# Editing a nanobody against a bacterial periplasmic heavy metal sensor

Target, a bacterial periplasmic heavy metal sensor: MGEELKKDRAESKRHMDNLKAELAKDSPDRVRIHEAINKMEAINTLIHLRRIDSLLDLRQLLTPKQREKFKRLGEKREHAMKKEGKKPRR

Starting nanobody, numbered sequentially along its chain: QVQLQESGGGLVQPGGSLRLSCAASGSVSDILYMGWYRQPPGKQREWVATIFINGRIRYADSVKGRFAISRDNAKNTVYLQMNDLKPEDTAVYYCNAFTRSSSSWGQGTQVTVSS

Predicted starting complex, target first:
């Protein structure tokens, strides 16, 4: 589990570095740019999906009281971010 | 290990419509996105549209509002519905797919828009 996430993060970074390198050229190749963006987005989506699945698995191990505590903490965090004029990241 | 087969190209008049299909076979469960590129005569290949495994879609500005990409997961097939076709859309259209380890490309299908 942790090894796959490390590999995915490293792969996403590699595509980001490829994008930066291509953009630094005098005549960047638009096909390579779009491929790097698409690859990076695809890997980032996998990272998000795995993170959410892990949270759902953890949630199933919680008692009802623990689940309610997590829910209240999330609501307080989101409310505080709105008061500061920020949107929650997800 | 993913093989792609395009179909649906042809000759059409300006303002007409075509629907391209791209059937994927092989290691299809590894696919993270599929999409379309095109190569106009005498020009470099250019991106057209992408559909990601989570259903998100992106289009090139030149085709927004005229082209629609979709996916049939049961058939492992991606479609490109092309409406209001213009002479500038004349190209060989290539399907592509990305797995974690590699990109795959089809052999292309010709679309010609001419009076």
């Amino acid at each position: 589990m942790g090894e796959e996430l490390k590999k995915d993060r490293a792969e996403s970074k590699r595509h980001m570095d490829n994008l930066k390198a291509e953009l630094a050229k005098d005549s960047p190749d638009r096909v390579r740019i779009h491929e790097a963006i698409n690859k990076m987005e695809a890997i980032n989506t996998l990272i998000h999906l795995r993170r959410i699945d892990s949270l759902l698995d953890l949630r199933q191990l919680l008692t009802p009281k623990q689940r309610e505590k997590f829910k209240r903490l999330g609501e307080k965090r989101e409310h505080a971010m709105k008061k500061e004029g920020k949107k929650p990241r997800r | 290990q993913v093989q792609l087969q395009e179909s649906g190209g042809g000759l059409v008049q300006p303002g007409g419509s075509l629907r391209l299909s791209c059937a994927a076979s092989g290691s299809v469960s590894d696919i993270l996105y599929m999409g379309w590129y095109r190569q106009p005569p005498g020009k470099q290949r250019e991106w057209v549209a992408t559909i990601f495994i989570n259903g998100r879609i992106r289009y090139a500005d030149s085709v927004k509002g005229r082209f629609a990409i979709s996916r049939d997961n049961a058939k492992n097939t991606v479609y490109l519905q092309m409406n209001d076709l213009k002479p500038e859309d004349t190209a060989v259209y290539y399907c592509n797919a990305f797995t974690r380890s590699s990109s795959s490309w089809g052999q292309g299908t010709q679309v010609t828009v001419s009076s």

Every structure and outcome here comes from computational prediction, and none from measurement.

## Design 1

Problem: How does F52L, in the binder's CDR2, compare with the starting design?

Solution: The edit is computed to be unfavorable. Binder F52 rests against N38, E41 and A42 on a target helix. The leucine variant has no reliable pose, so a need for the broad aromatic face is only an inference.

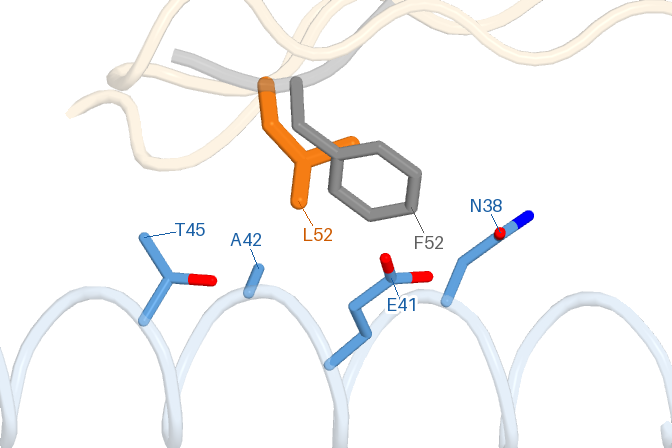
F52L is shown near target N38, E41, A42 and T45, with the old side chain gray, the new one orange and target residues blue. Here and below, any dashes link polar atoms that lie close in one sampled model; the text counts only contacts that most of the models share.

## Design 2

Problem: What does L32V do in CDR1?

Solution: This is computed to be unfavorable. Binder L32 touches target A42 and L46. The shorter valine may not reach this nonpolar patch, though the variant cannot be placed with confidence.

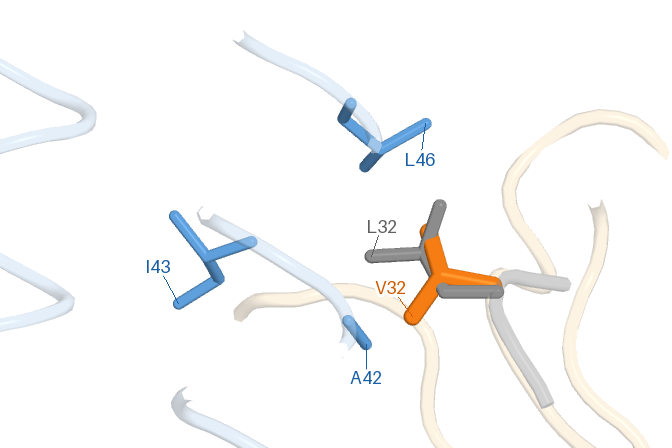
L32V appears beside target A42, I43 and L46.

## Design 3

Problem: How do R56W in CDR2 and F98Q in CDR3 fare together?

Solution: The pair is computed to be unfavorable. It removes binder R56, which forms a salt bridge with target E41, and the F98 ring, which lies against target K39 and A42. No dependable pose emerges, and either edit could be responsible.

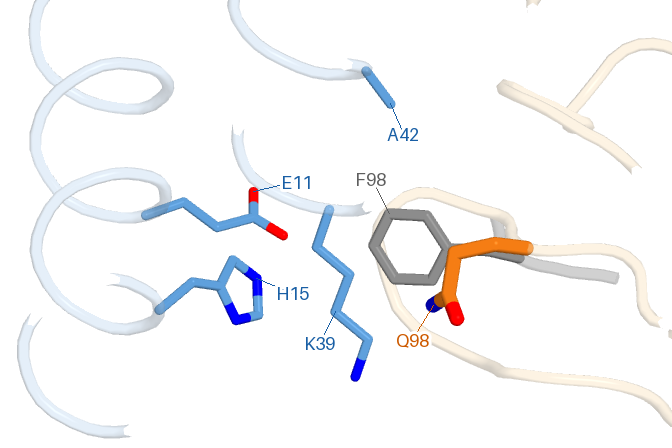
F98Q is drawn with target E11, H15, K39 and A42.

## Design 4

Problem: What follows from T50L in CDR2 with R100M in CDR3?

Solution: The combination is computed to be about neutral and is not kept. Binder L50 still touches target N38 but lacks threonine's hydrogen bond. Binder M100 trades arginine's salt bridge to target D8 for packing against D8, E11 and I43, and removes a positive charge near target R50. Elsewhere, binder L32 loses target A42, and binder Y37 loses target V31. Gains and losses may cancel.

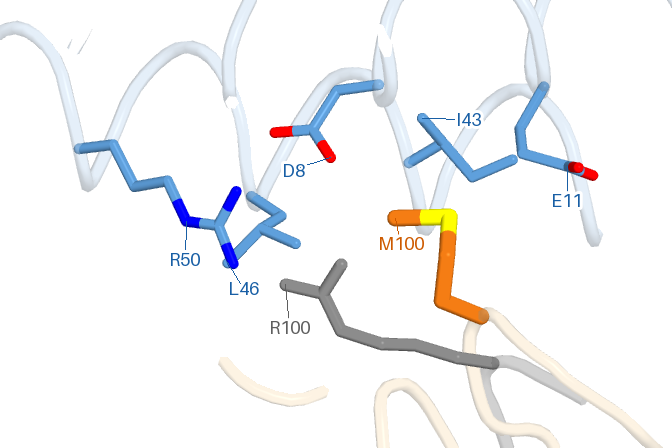
R100M is shown among target D8, E11, I43, L46 and R50.

## Design 5

Problem: What is the effect of T50Y in CDR2?

Solution: Tyrosine here is computed to be unfavorable. The binder's small T50 hydrogen-bonds to target N38. A bulky ring may crowd that spot, but there is no trustworthy pose to confirm it.

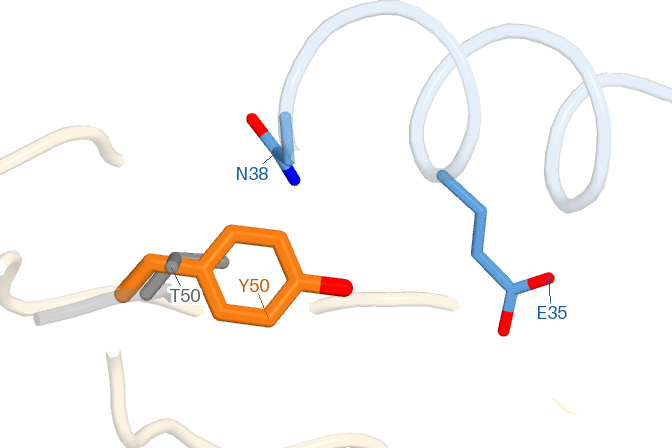
T50Y appears with target E35 and N38.

## Design 6

Problem: How does D30S in CDR1 fare with F98W in CDR3?

Solution: Together they are computed to be favorable, and this design becomes the current lead. Neither residue at binder position 30 makes a lasting target contact. Binder W98 keeps target K39 and A42 and adds I43, although binder L32 loses target A42. The larger nonpolar ring is a plausible cause, but this design cannot separate the edits.

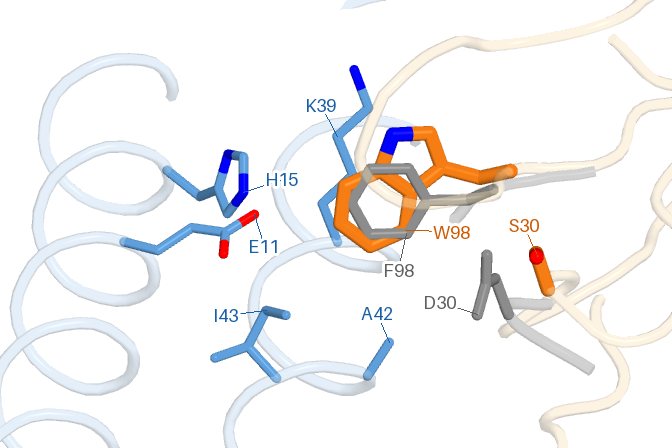
F98W and D30S are shown with target E11, H15, K39, A42 and I43.

## Design 7

Problem: What happens when CDR2 receives F52Q and R56Y?

Solution: Against the current lead, the result is computed to be unfavorable. Binder Q52 retains target A42 but loses N38 and E41. Binder Y56 gives up the salt bridge to target E41 and finds no steady replacement. Either loss could matter.

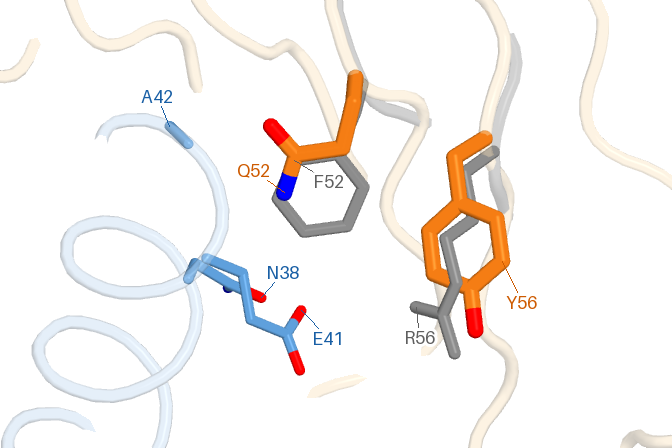
F52Q and R56Y are drawn with target N38, E41 and A42.

## Design 8

Problem: What does R100L do in CDR3?

Solution: It is computed to be unfavorable. In the current lead, binder R100 forms salt bridges with target D8 and E11 and touches I43. Leucine keeps only I43. The bridges seem to outweigh any repulsion from target R50. The longer methionine, tolerated alongside T50L, still reached both acids.

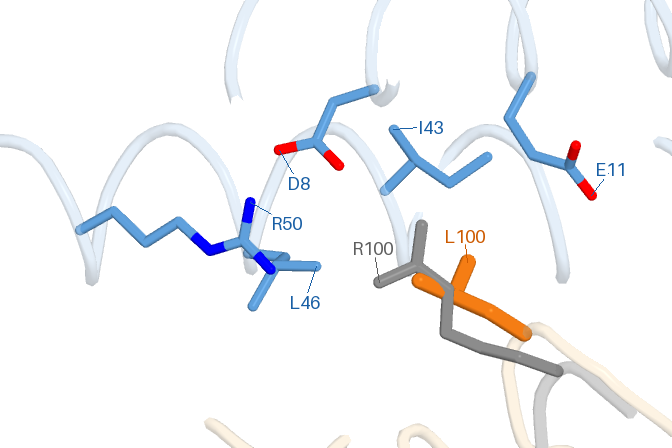
R100L appears among target D8, E11, I43, L46 and R50.

## Design 9

Problem: How does F52L in CDR2 fare now that the binder carries S30 and W98?

Solution: Once more, it is computed to be unfavorable. Binder L52 touches target E41 but loses N38 and A42, supporting the idea that a flat ring covers this helix better than a branched chain.

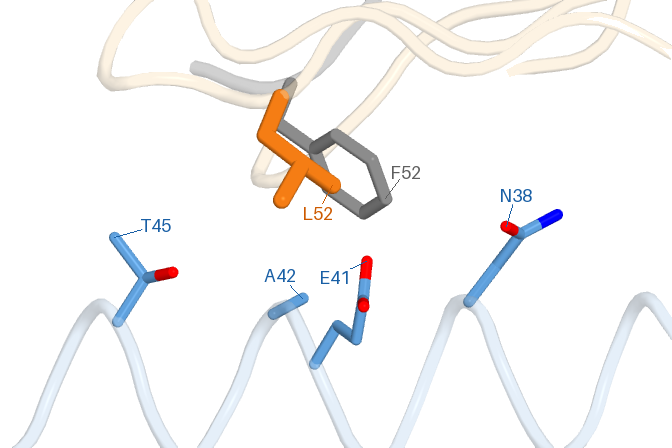
F52L is shown beside target N38, E41, A42 and T45.

## Design 10

Problem: What is the effect of Y33R in CDR1?

Solution: Arginine is computed to be strongly unfavorable. Binder Y33 lies against target N38 and K39. Losing the ring and bringing positive charge toward that lysine could both hurt, though the variant's pose is uncertain.

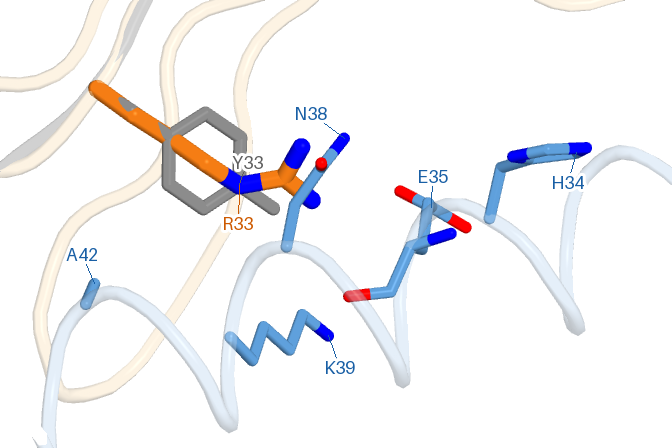
Y33R, laid onto the earlier design's pose, is shown with target H34, E35, N38, K39 and A42.

## Design 11

Problem: What does Y33V do at the same position?

Solution: Valine, too, is computed to be strongly unfavorable, again without a reliable pose. Since valine is uncharged, repulsion cannot explain both results. The likelier common cause is loss of tyrosine's fit against target N38 and K39.

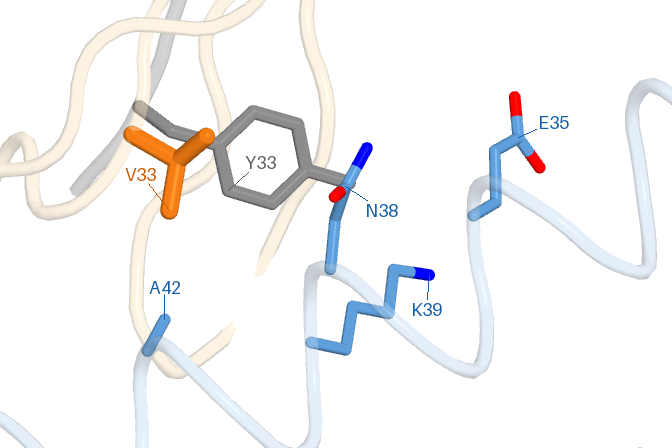
Y33V appears with target E35, N38, K39 and A42.

## Design 12

Problem: How does N96D in CDR3 fare?

Solution: The edit is computed to be favorable and joins the current lead. Binder N96 only grazes target E35, and D96 has no persistent target contact. Elsewhere, binder L32 regains target A42, and binder R100 reaches target L46. The effect may be indirect, since aspartate's own contacts do not explain it.

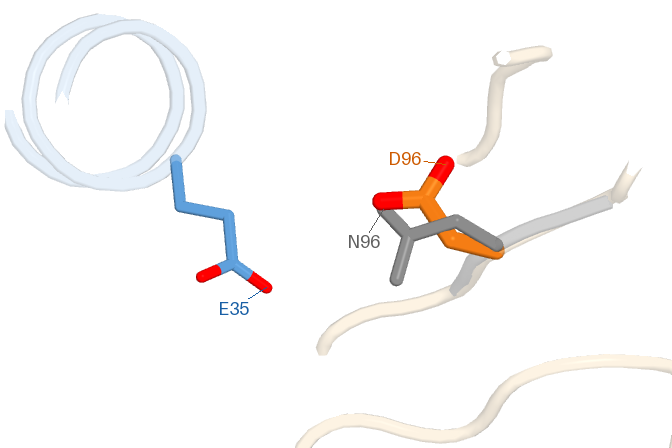
N96D is drawn with target E35.

## Design 13

Problem: What follows from Y33F in CDR1 with R58K in CDR2?

Solution: These conservative edits are computed to be unfavorable. Binder F33 keeps target N38 and K39 and adds A42. Binder K58 preserves the hydrogen bond to target N38 and gains packing and a salt bridge with E41. Binder D96 now lies near the like-charged target E35, but the mostly richer contacts do not readily explain the outcome.

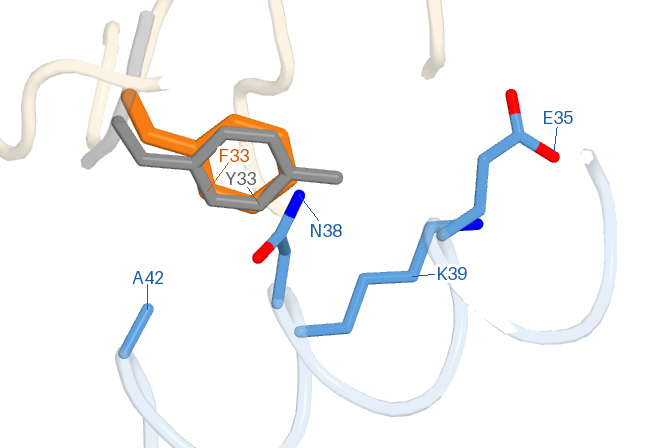
Y33F is shown beside target E35, N38, K39 and A42.

## Design 14

Problem: How do L32I in CDR1 and R100G in CDR3 fare together?

Solution: The pair is computed to be strongly unfavorable. Binder I32 keeps target A42 and L46, whereas G100 loses the salt bridges to target D8 and E11 and the packing against I43 and L46. Binder Y33 gains target A42, and binder D96 nears target E35. Losing arginine probably matters, as with R100L, but isoleucine's share is unknown.

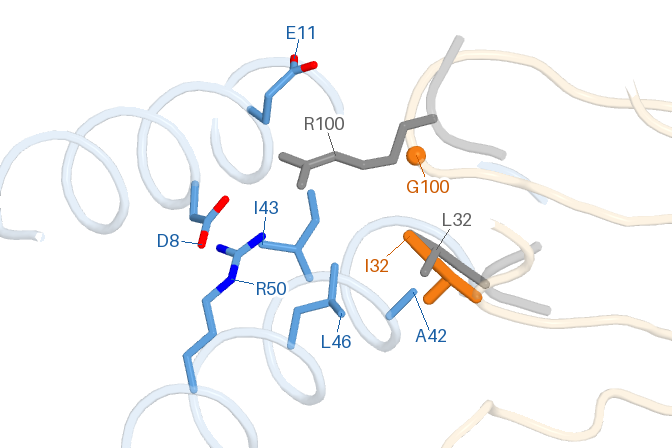
R100G and L32I appear with target D8, E11, A42, I43, L46 and R50.

## Design 15

Problem: What happens when W98F restores the original residue at this CDR3 position?

Solution: The reversal is computed to be strongly unfavorable. Binder W98 spans target H15, K39, A42 and I43, while phenylalanine reaches only K39 and A42. Binder Y33 gains target A42 and binder S103 hydrogen-bonds to target K39, without making up the difference. This edit isolates position 98 and suggests that tryptophan's wider reach matters.

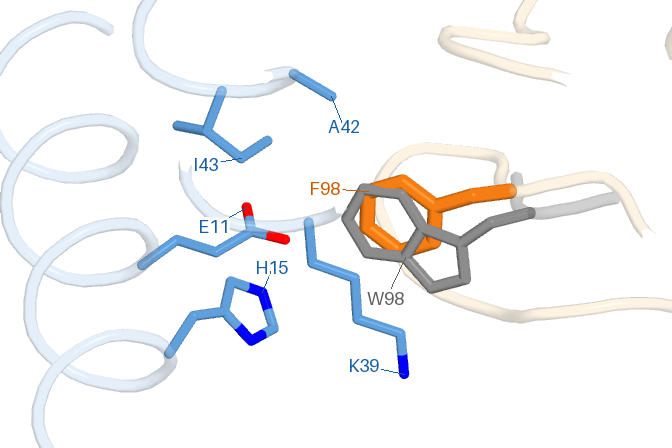
W98F is drawn among target E11, H15, K39, A42 and I43.

## Design 16

Problem: What do F52Y and R58S do in CDR2?

Solution: They are computed to be unfavorable. Binder Y52 keeps the ring's packing and adds a hydrogen bond to target N38, while the short S58 loses arginine's bond to that residue. Binder S103 bonds to target K39, but binder L32 loses target A42 and binder D96 approaches target E35. Neither edit can be blamed alone.

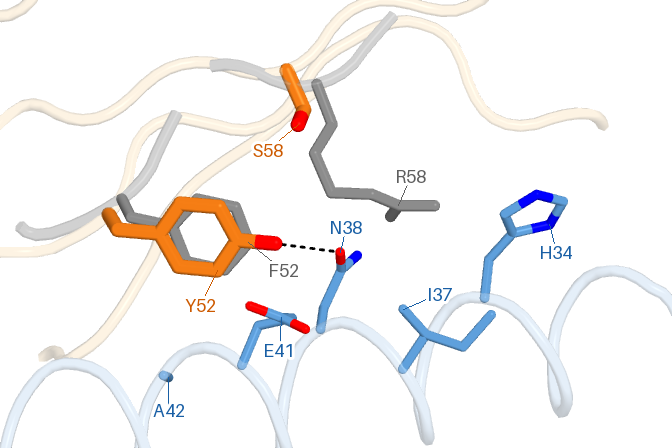
F52Y and R58S are shown with target H34, I37, N38, E41 and A42.

## Design 17

Problem: What is the effect of I53F in CDR2?

Solution: Phenylalanine is computed to be favorable and enters the current lead. Binder I53 makes no consistent target contact, whereas F53 lies across target A42, T45, L46 and L49. These residues form a largely nonpolar strip along successive helical turns, which the ring probably shields from water.

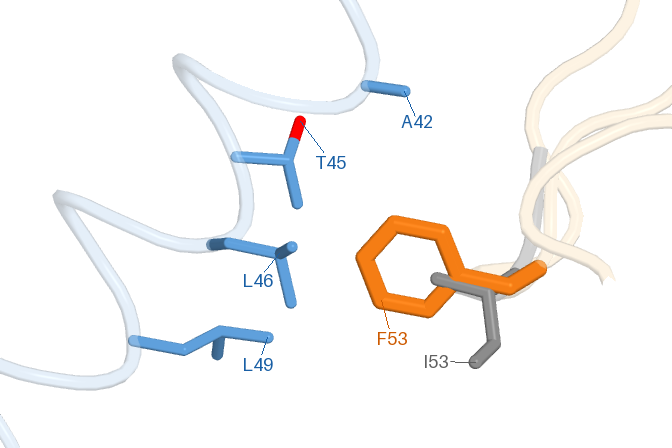
I53F appears beside target A42, T45, L46 and L49.

## The resulting nanobody

The best design carries D30S, I53F, N96D and F98W. It is computed to be far more favorable than the start, with moderate confidence in its predicted interface.

Final sequence: QVQLQESGGGLVQPGGSLRLSCAASGSVSSILYMGWYRQPPGKQREWVATIFFNGRIRYADSVKGRFAISRDNAKNTVYLQMNDLKPEDTAVYYCDAWTRSSSSWGQGTQVTVSS

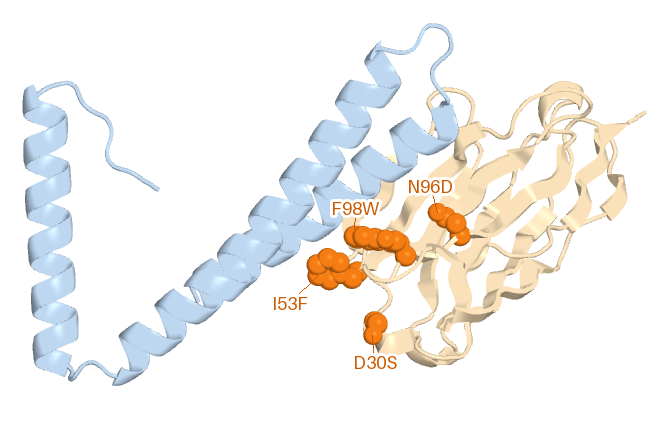
The whole final complex is shown with the target pale blue, the binder pale orange and side chains that differ from the start as orange spheres.

## What this target wants

The predictions favor aromatic side chains along the target helix from N38 to L49: binder Y33, F52, F53 and the broad W98, with L32 beside them. They also favor a long, positive R100 reaching target D8 and E11. The best design retains polar links from binder T50 and R58 to target N38, and from binder R56 to target E41. Its framework Y37, R45 and W105 meet target V31, and its W47 meets target H34. Binder D96 is favored for unclear reasons, despite lying near target E35.

The predictions argue against removing the rings at binder positions 33 and 52, shrinking W98, shortening L32 to valine, placing tyrosine at 50, or giving 100 a side chain that cannot reach the target's acids.